# A minibinder against an Afonbuvirus peptidase/signaling protein

The binder covered a surface of the Afonbuvirus peptidase/signaling protein where helices and loops present aromatic and aliphatic side chains, interspersed with polar residues and exposed backbone groups.

Target sequence, possibly a single domain of the protein: MDRNELIDKLKPYFKIQELVCPHCYSKFGETSWQFISTELLSTLYVLRTKIFNKPITINTWKAGGQFSQRGLRCNMCQLVKNKSSIYLSAHCLGKAIDFNVKDLDSNAVNNIVRQNAELFEYPIRLEANTDGWSHCDCYVPYNSKEKIVIFTA

Starting minibinder, 70 residues: MSRDDDDELDLFEDFDEFEDMTADELKRLIRALLRENGYSEDEFRPVYFDNLPQLRMFLPQLRAQIKRRQ

Backbone model:
């Protein structure tokens, strides 16, 4: 599935402000879709439509919620500004989401994702030992033999 | 003096500057900037982007991060 088709297929489930910070949205609006990696678009489609098949909460800032850094982070985001060295997070690269799935804690989310590894087109990482959210990214070495890599931040 | 002006000045200011560059040219610039700032190939391998808009978005943010630390 090509990139534009992926974006079109995701739009019934996600508005772009759920996937990017307020700064990117204010400057670029709908163009911000182009800043999200193809790997993450594909992964998000699998998570939403093939694995969980129910709402996934990422950013909520435009709806009055507190989450603004769970998708793409730009240089004006507090988590980026506060770093003392160059910050090359998967979030800054358009390759990561932090999210919740209703009624599932992060361990349950990780276990379900691992049980469905064959559904992903691209290798992914899952963060272990998170509390109150899940983290998934496509920040995997290009020669990875593992479909799913577990890491601790 | 104003810290808020410094925090916002660089983020998207250069975005249009890179509009005419190819993906390969942008990748080479990103690698050169990282290398000049002490980052090895292993540390920036994940910055391989799959499309031109991502490169155009990331490069000015990298330059802003470098400037903030210099």
């Amino acid at each position: 599935m090509d990139r534009n088709e992926l974006i079109d297929k995701l739009k019934p489930y996600f508005k772009i402000q759920e996937l990017v910070c307020p700064h990117c949205y204010s400057k670029f609006g709908e163009t911000s879709w182009q800043f999200i990696s193809t790997e993450l678009l594909s992964t998000l489609y699998v998570l939403r439509t093939k694995i969980f098949n129910k709402p996934i909460t990422i950013n909520t800032w435009k709806a009055g919620g507190q989450f603004s850094q769970r998708g793409l982070r730009c240089n004006m985001c507090q988590l980026v500004k506060n770093k003392s060295s160059i910050y090359l997070s998967a979030h800054c690269l358009g390759k990561a989401i932090d999210f919740n799935v209703k009624d599932l804690d992060s361990n349950a989310v990780n276990n379900i994702v691992r049980q469905n590894a064959e559904l992903f087109e691209y290798p992914i990482r899952l963060e272990a030992n998170t509390d109150g959210w899940s983290h998934c990214d496509c920040y995997v070495p290009y020669n990875s033999k593992e479909k799913i890599v577990i890491f601790t931040a | 003096m104003s810290r808020d002006d410094d925090d916002e000045l660089d983020l998207f200011e250069d975005f249009d500057e890179f509009e005419d560059m190819t993906a390969d040219e942008l990748k080479r610039l990103i690698r050169a900037l990282l290398r000049e700032n002490g980052y090895s190939e292993d540390e920036f391998r994940p910055v391989y982007f799959d499309n031109l808009p991502q490169l155009r978005m990331f490069l000015p943010q990298l330059r802003a991060q470098i400037k903030r630390r210099q």

The binder's fourth helix supplied most of the interface, running from target Phe35 and Leu93 to the loop around Ile86. Its first helix lay against target Phe28, its second reached Ile86, and its third met Tyr139 and Tyr142. All structures were computed rather than measured, as was whether a substitution strengthened, weakened or maintained binding. Each trial was compared with the parent sequence, the best design up to that point.

## The third helix, the following loop and the fourth helix

Trial 1 changed binder Glu43 to Asp, and the design ranked about the same. The glutamate had only grazed target Tyr139, whereas the aspartate hydrogen-bonded to it through its own backbone. Elsewhere, binder Phe12 lost its packing on target Cys24. The substitution was not kept.

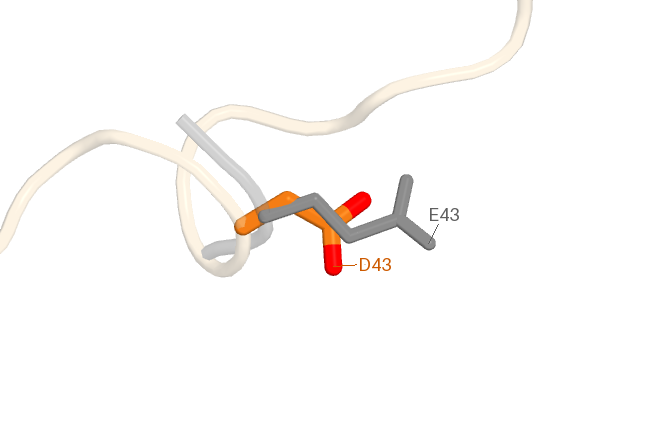
Glu43 to Asp, with the old side chain gray and the new one orange; target residues, blue in close-ups, are too distant to appear here. In every panel, a dashed line is a polar contact in that particular model; only those that persist from model to model count as bonds in the text.

Trial 2 combined Tyr48 to Arg with Leu62 to Asn and was far inferior by the score. Tyr48 had brushed target Lys95, and Leu62 had rested against target Ile86. The variant could not be placed reliably, so its contacts were unknown. A polar amide may have suited the hydrophobic contact at position 62 poorly, but neither substitution was tested alone.

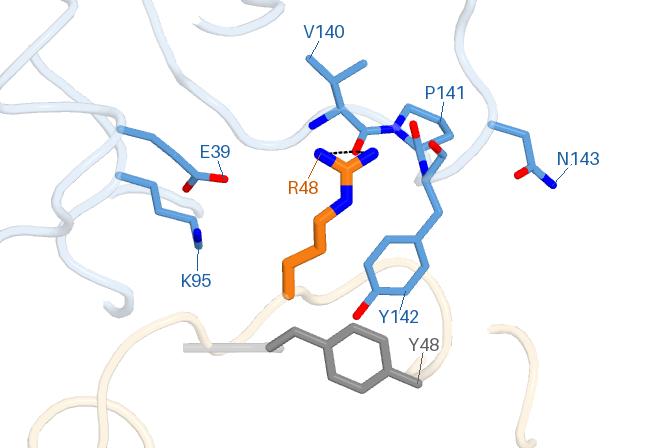
Tyr48 to Arg, with target residues including Glu39, Lys95 and Tyr142.

In trial 3, Asn51 to Thr and Pro53 to Leu left the ranking essentially unchanged. Thr51 turned glancing contacts into packing on target Arg3 and a hydrogen bond to the Gln34 backbone, while Leu53 covered target Gln34 and Phe35 as proline had. Binder Gln54 gained a bond to the target's Ile36 backbone but lost Ser37 and Leu93, perhaps offsetting the gains. The parent sequence stood.

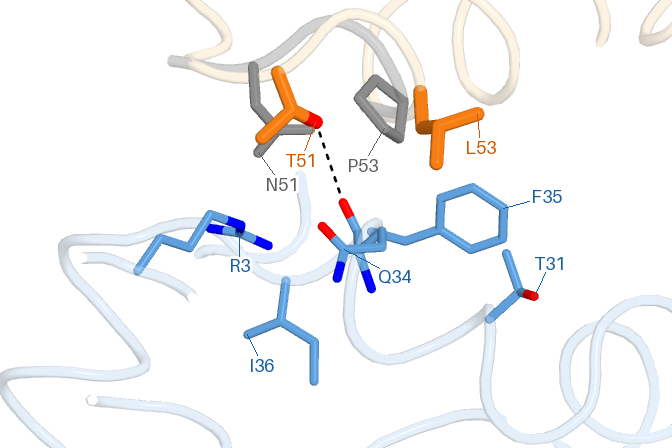
Pro53 to Leu and Asn51 to Thr, near target Arg3, Gln34, Phe35 and Ile36.

Trial 4 changed Met57 to Phe in the fourth helix, and the modelled interface improved. Methionine had lain against target Phe35 and Leu72; phenylalanine kept both and also reached Cys24 and Cys74. The broad, rigid ring probably filled this hydrophobic site more completely than the flexible chain had. Phe57 was carried forward.

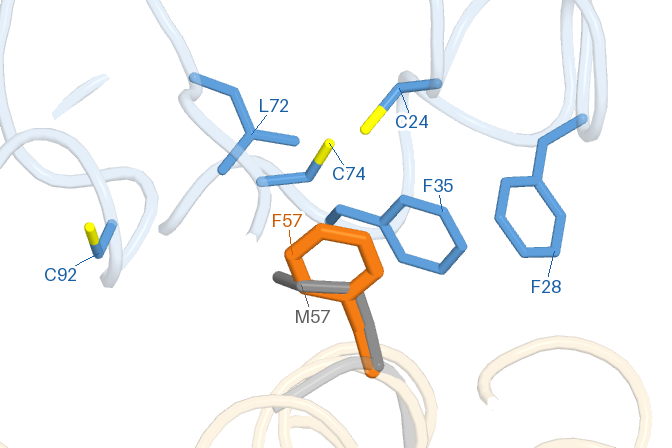
Met57 to Phe, among target Cys24, Phe28, Phe35, Leu72, Cys74 and Cys92.

Trial 5, Phe44 to Tyr in the third helix, was computed to be neutral. Neither ring held a lasting contact with the target, so the added hydroxyl had no evident partner there. New hydrogen bonds elsewhere, to target Lys95 and Val80, brought no clear benefit, and Phe44 stayed.

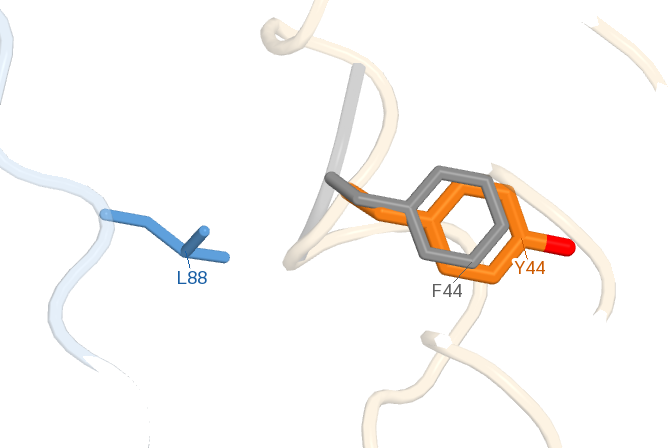
Phe44 to Tyr, with target Leu88.

With Pro46 to Glu, trial 6 ranked level with the parent sequence. Glutamate preserved the proline's packing on target Tyr139, added Pro141 and hydrogen-bonded to the Tyr142 backbone. Extra contact with this loop was not enough to move the ranking, and the substitution was dropped.

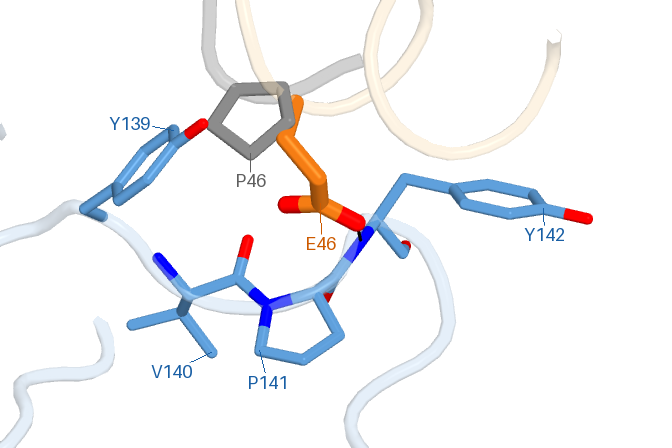
Pro46 to Glu, beside target Tyr139, Val140, Pro141 and Tyr142.

Trial 7 paired Tyr39 to Ala with Phe57 to Tyr and performed comparably in silico. Alanine gave up the binder loop's packing on target Ile86. Tyr57 held target Cys24, Phe35 and Leu72 but not Cys74, and binder Pro53 slipped off Phe35. The site appeared to tolerate either aromatic ring, though neither substitution was adopted.

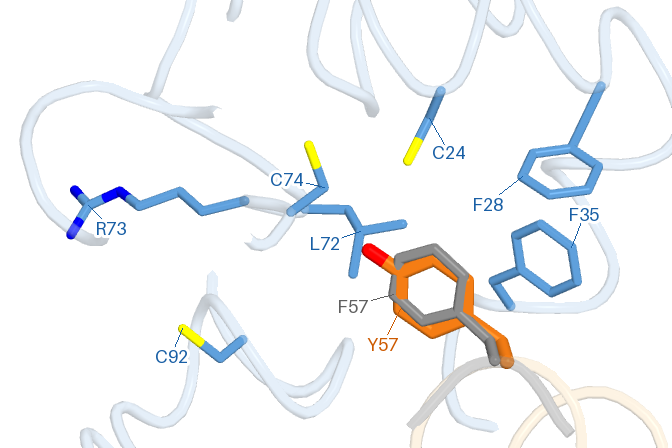
Phe57 to Tyr, with target residues including Cys24, Phe35, Leu72 and Cys74.

In trial 8, Ala64 to Gln and Gln65 to Tyr were computed to be unfavorable. Alanine's packing on target Asn75 dwindled to a marginal contact. Tyr65 exchanged glutamine's hydrogen bond to the target's Tyr87 backbone for one to the Ser85 backbone, and leaned on Ser85 and Ile86. The original contacts may have been worth more than their replacements, but the two effects could not be separated.

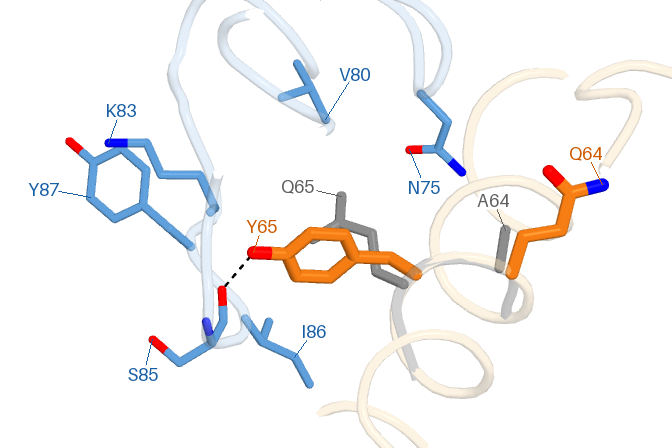
Gln65 to Tyr and Ala64 to Gln, near target Asn75, Ser85, Ile86 and Tyr87.

Trial 9 introduced Arg45 to Phe and Leu62 to Met, and it ranked worse. Arginine had packed against target Pro141, whereas phenylalanine merely skimmed Tyr139, which binder Pro46 also released. Position 62 shifted from target Ile86 to Leu88, and binder Gln65 gained a bond to target Asn75. Looser seating of the third helix was one possible cause, the altered packing at 62 another.

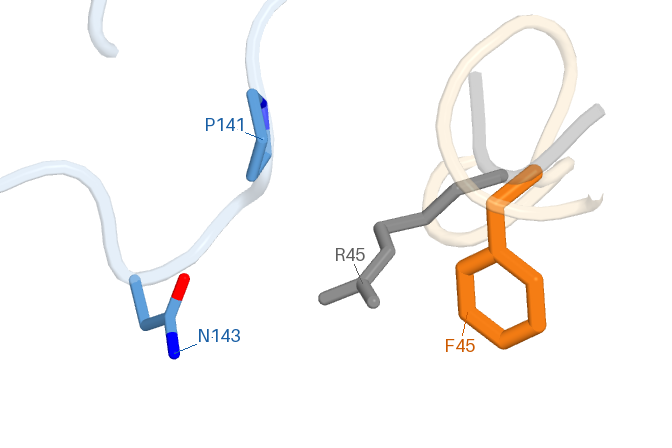
Arg45 to Phe, with target Pro141 and Asn143.

Tyr48 to Leu, in trial 10, made no appreciable difference by the score and was not kept. The tyrosine's faint contact with target Lys95 disappeared, and leucine found no stable partner. This loop position did not seem to need its ring, so the ring's loss alone was unlikely to explain trial 2.

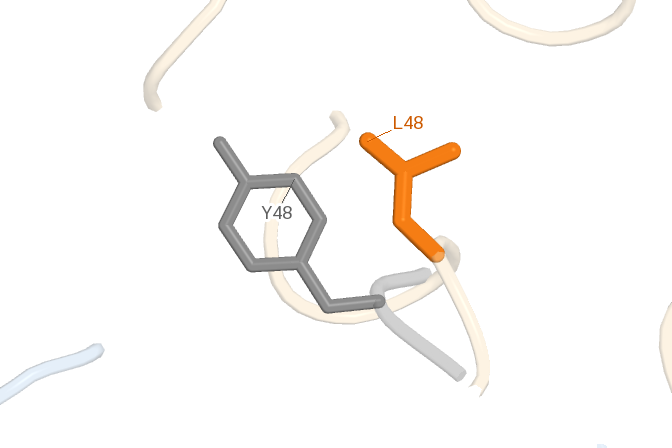
Tyr48 to Leu, with no target residue near enough to be drawn.

Trial 11 made Gln54 to Leu and Pro60 to His, and the modelled interface held steady. Leucine could not form glutamine's hydrogen bonds to the backbone of target Phe35 and Leu93, but it packed against both residues and Ser37. Position 60 stayed clear of the target. Hydrophobic contact, along with new contacts from binder Tyr48 and Gln61, may have compensated for the lost bonds. The parent sequence was retained.

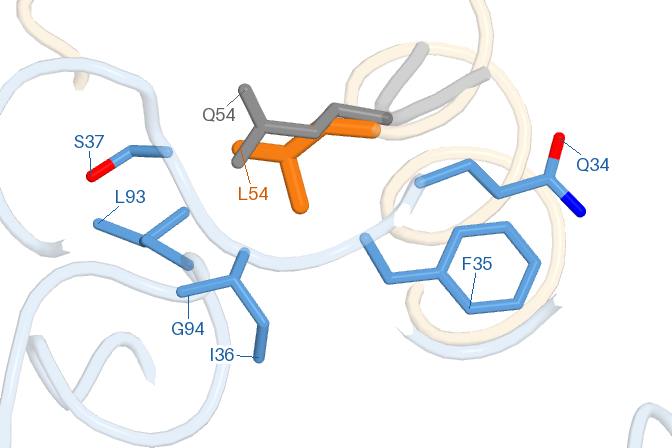
Gln54 to Leu, with target residues including Phe35, Ser37 and Leu93.

Trial 12 changed Phe49 to Ile and ranked much like the parent sequence, which remained in place. The smaller, branched side chain scarcely reached target Leu93, where the ring had rested, while binder Arg69 gained a bond to the target's Val80 backbone. Close packing from this loop position seemed dispensable.

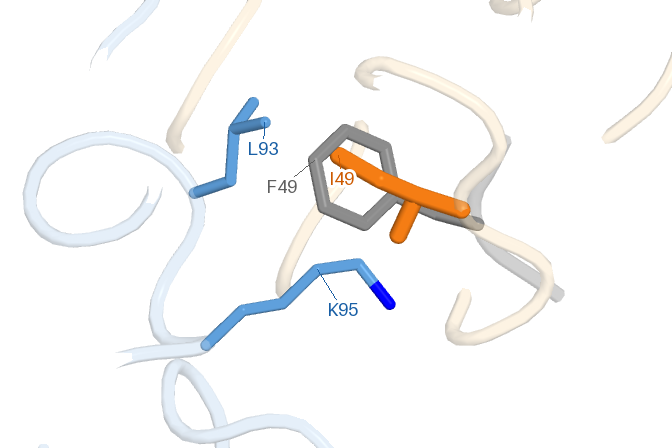
Phe49 to Ile, beside target Leu93 and Lys95.

In trial 13, Phe49 to Leu with Arg68 to Asn was computed to be neutral. Leucine maintained the contact with target Leu93, and asparagine lost arginine's tenuous reach to target Asn75, Val80 and Lys81. Binder Leu11 and Phe12 picked up packing without evident benefit. Neither substitution went forward.

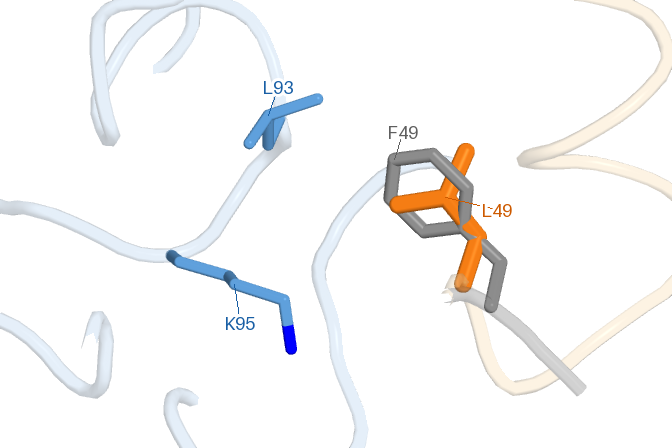
Phe49 to Leu, beside target Leu93 and Lys95.

## The first helix and its preceding loop

Trial 14, Leu11 to Phe, was about equal by the score. The larger ring settled against target Asn75, which leucine had hardly reached, and binder Phe12 gained target His23. An aromatic ring against a polar amide may have offered little hydrophobic benefit. Leu11 stayed.

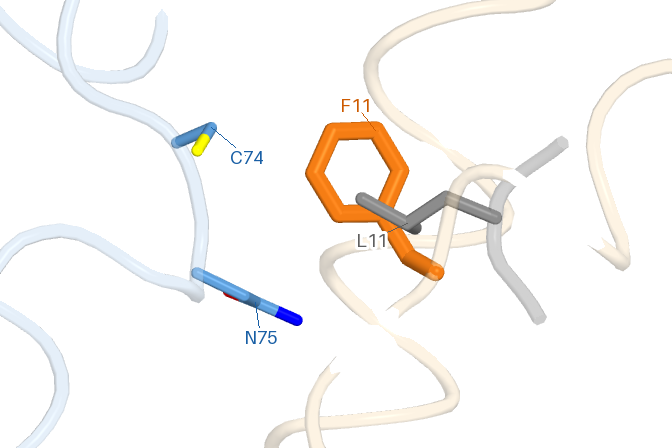
Leu11 to Phe, with target Cys74 and Asn75.

Trial 15 combined Leu9 to Asn with Phe12 to Glu and outperformed the parent sequence in silico. Position 9 only grazed target Met76 before and after. Glu12 kept little of the phenylalanine's packing on target Lys27 and Phe28, and binder Arg69 gained a bond to the target's Val80 backbone. These contacts did not readily explain the gain; less exposed hydrophobic surface or a loose attraction to Lys27 may have contributed. Both substitutions were carried forward.

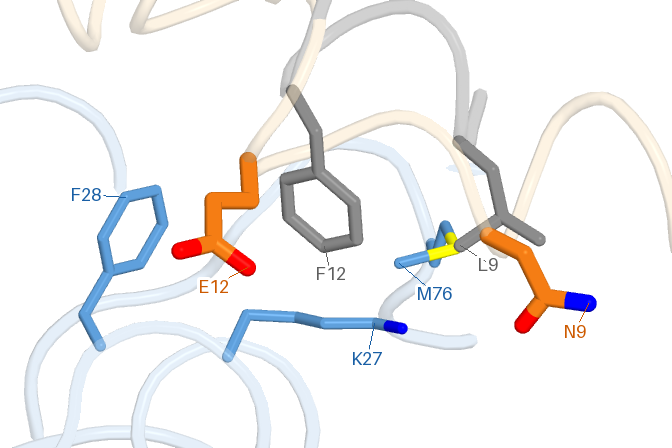
Phe12 to Glu and Leu9 to Asn, with target Lys27, Phe28 and Met76.

## Along the fourth helix and its preceding loop

In trial 16, Gln54 to Asn and Ile66 to Tyr made the modelled interface deteriorate. Asparagine kept the hydrogen bonds to the backbone of target Phe35 and Leu93 but lost the packing on Phe35 and Ser37, and binder Pro53 also left Phe35. Tyr66 met target Ile86 as isoleucine had. Together with trial 11, this suggested that packing mattered at position 54, although the bulkier Tyr66 could also have been responsible.

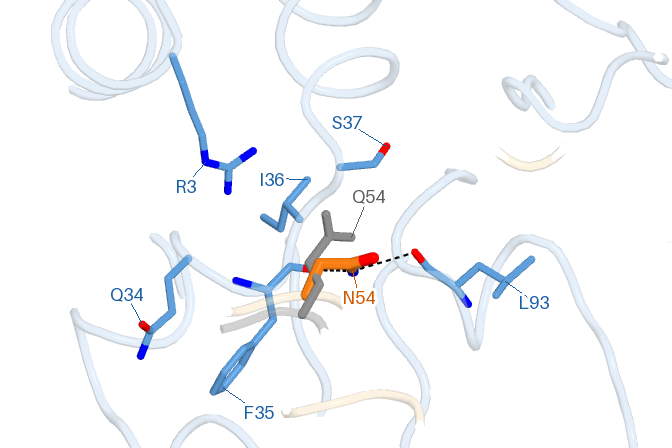
Gln54 to Asn, with target residues including Phe35, Ser37 and Leu93.

Trial 17, Asp50 to Val with Arg68 to Trp, ranked about the same and was not adopted. Valine reached target Lys95, where aspartate had lacked a steady partner. Tryptophan replaced arginine's hydrogen bond to the backbone of target Asn75 with packing on that residue. Binder Phe49 moved from target Leu93 to Lys95 and Tyr142, so contacts seemed mostly to have been traded.

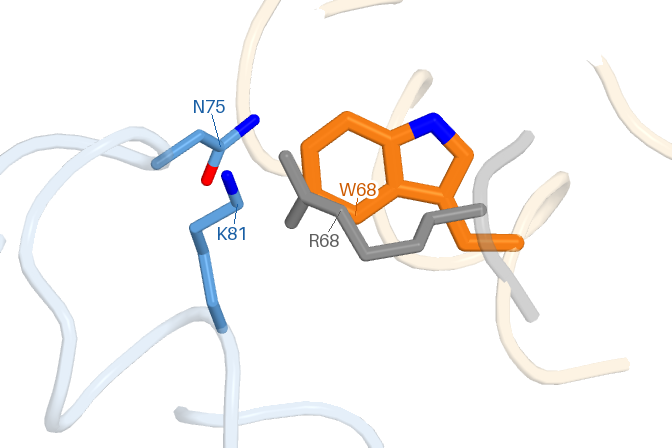
Arg68 to Trp, with target Asn75 and Lys81.

Asp50 to Asn and Phe57 to Val, in trial 18, underperformed in silico. Asn50 gained a hydrogen bond to target Glu39. Valine still touched target Phe28 and Phe35 but lost the ring's contacts with Cys24, Leu72 and Cys74, and binder Pro46 and Val47 also lost packing. An underfilled site at 57 was the likelier cause, consistent with trials 4 and 7, though valine was not tested alone.

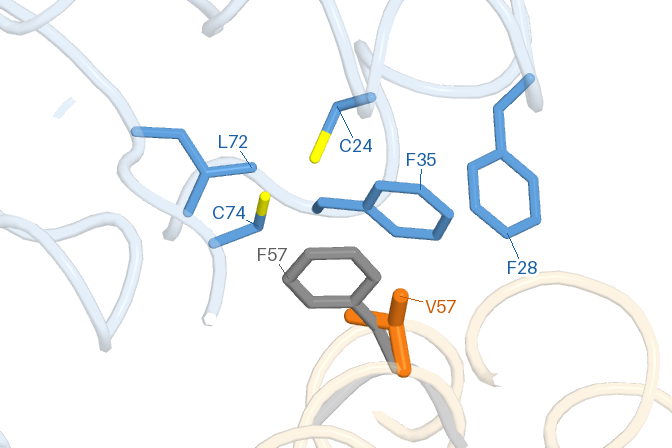
Phe57 to Val, among target Cys24, Phe28, Phe35, Leu72 and Cys74.

Trial 19 joined Ala64 to Asn with Arg69 to His and was superior by the score. Asn64 touched target Asn75 less than alanine had, but binder Gln61 and Gln65 gained hydrogen bonds to it. Histidine kept arginine's packing on target Ser84, Ser85 and Ile86, bonding to the backbone of Ser84 and Ser85 instead of Val80, Lys83 and Ser85. The rearranged bonds may have outweighed contacts lost elsewhere, including those of binder Leu34 and Tyr39. Neither substitution could be credited alone, and both were kept.

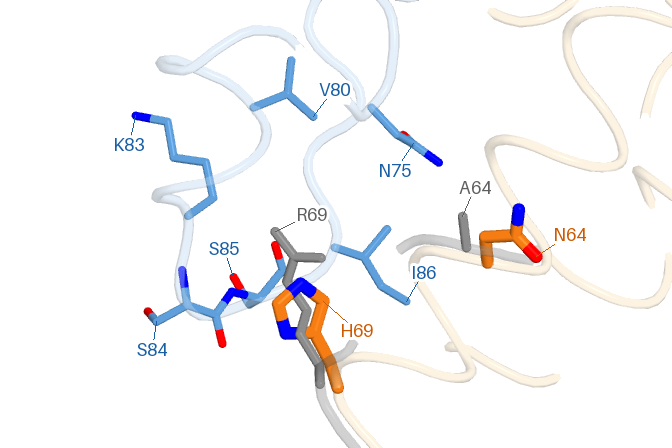
Arg69 to His and Ala64 to Asn, near target Asn75, Ser84, Ser85 and Ile86.

## The whole interface

The best design came from trial 19 and carried Leu9 to Asn, Phe12 to Glu, Met57 to Phe, Ala64 to Asn and Arg69 to His. It ranked far better than the starting design, and its interface was predicted with confidence.

Final sequence: MSRDDDDENDLEEDFDEFEDMTADELKRLIRALLRENGYSEDEFRPVYFDNLPQLRFFLPQLRNQIKRHQ

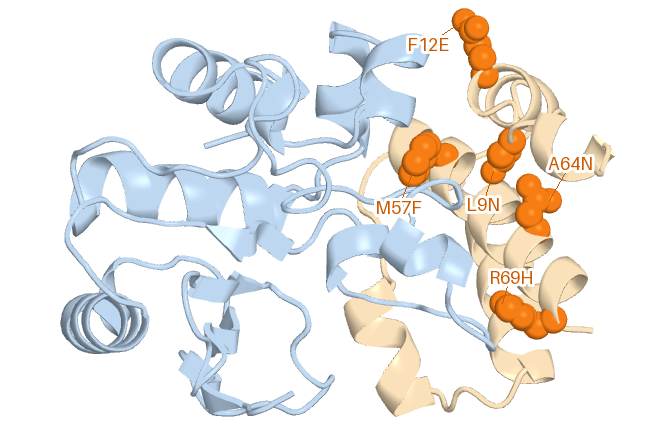
The final complex, with the target pale blue, the binder pale orange and the side chains that differ from the start as orange spheres.

The predictions favored a binder anchored by its fourth helix, with an aromatic ring at position 57 against target Cys24, Phe28, Phe35 and Leu72. Phenylalanine there was the only gain traced to a single substitution. Paired trials suggested that position 54 needed enough reach to pack on target Phe35 and Ser37, as glutamine and leucine did. In the best design, hydrophobic Phe58, Leu62 and Ile66 covered target Leu93, Leu88 and Ile86, while polar Gln61, Gln65 and His69 hydrogen-bonded to target Asn75 and the loop backbone at Ser84, Ser85 and Tyr87. His69 was favored together with Asn64, as was the polar pair Asn9 and Glu12 near the binder's N-terminus.

The predictions were largely indifferent to the single substitutions at binder positions 11, 43, 44, 46, 48 and 49, even when contacts were added. They disfavored designs that shortened residue 54 to asparagine or 57 to valine, put tyrosine at 65 or 66, or replaced Leu62 alongside Phe45 or Arg48. Each of these came with a partner substitution, so they were combinations to avoid rather than proven individual faults.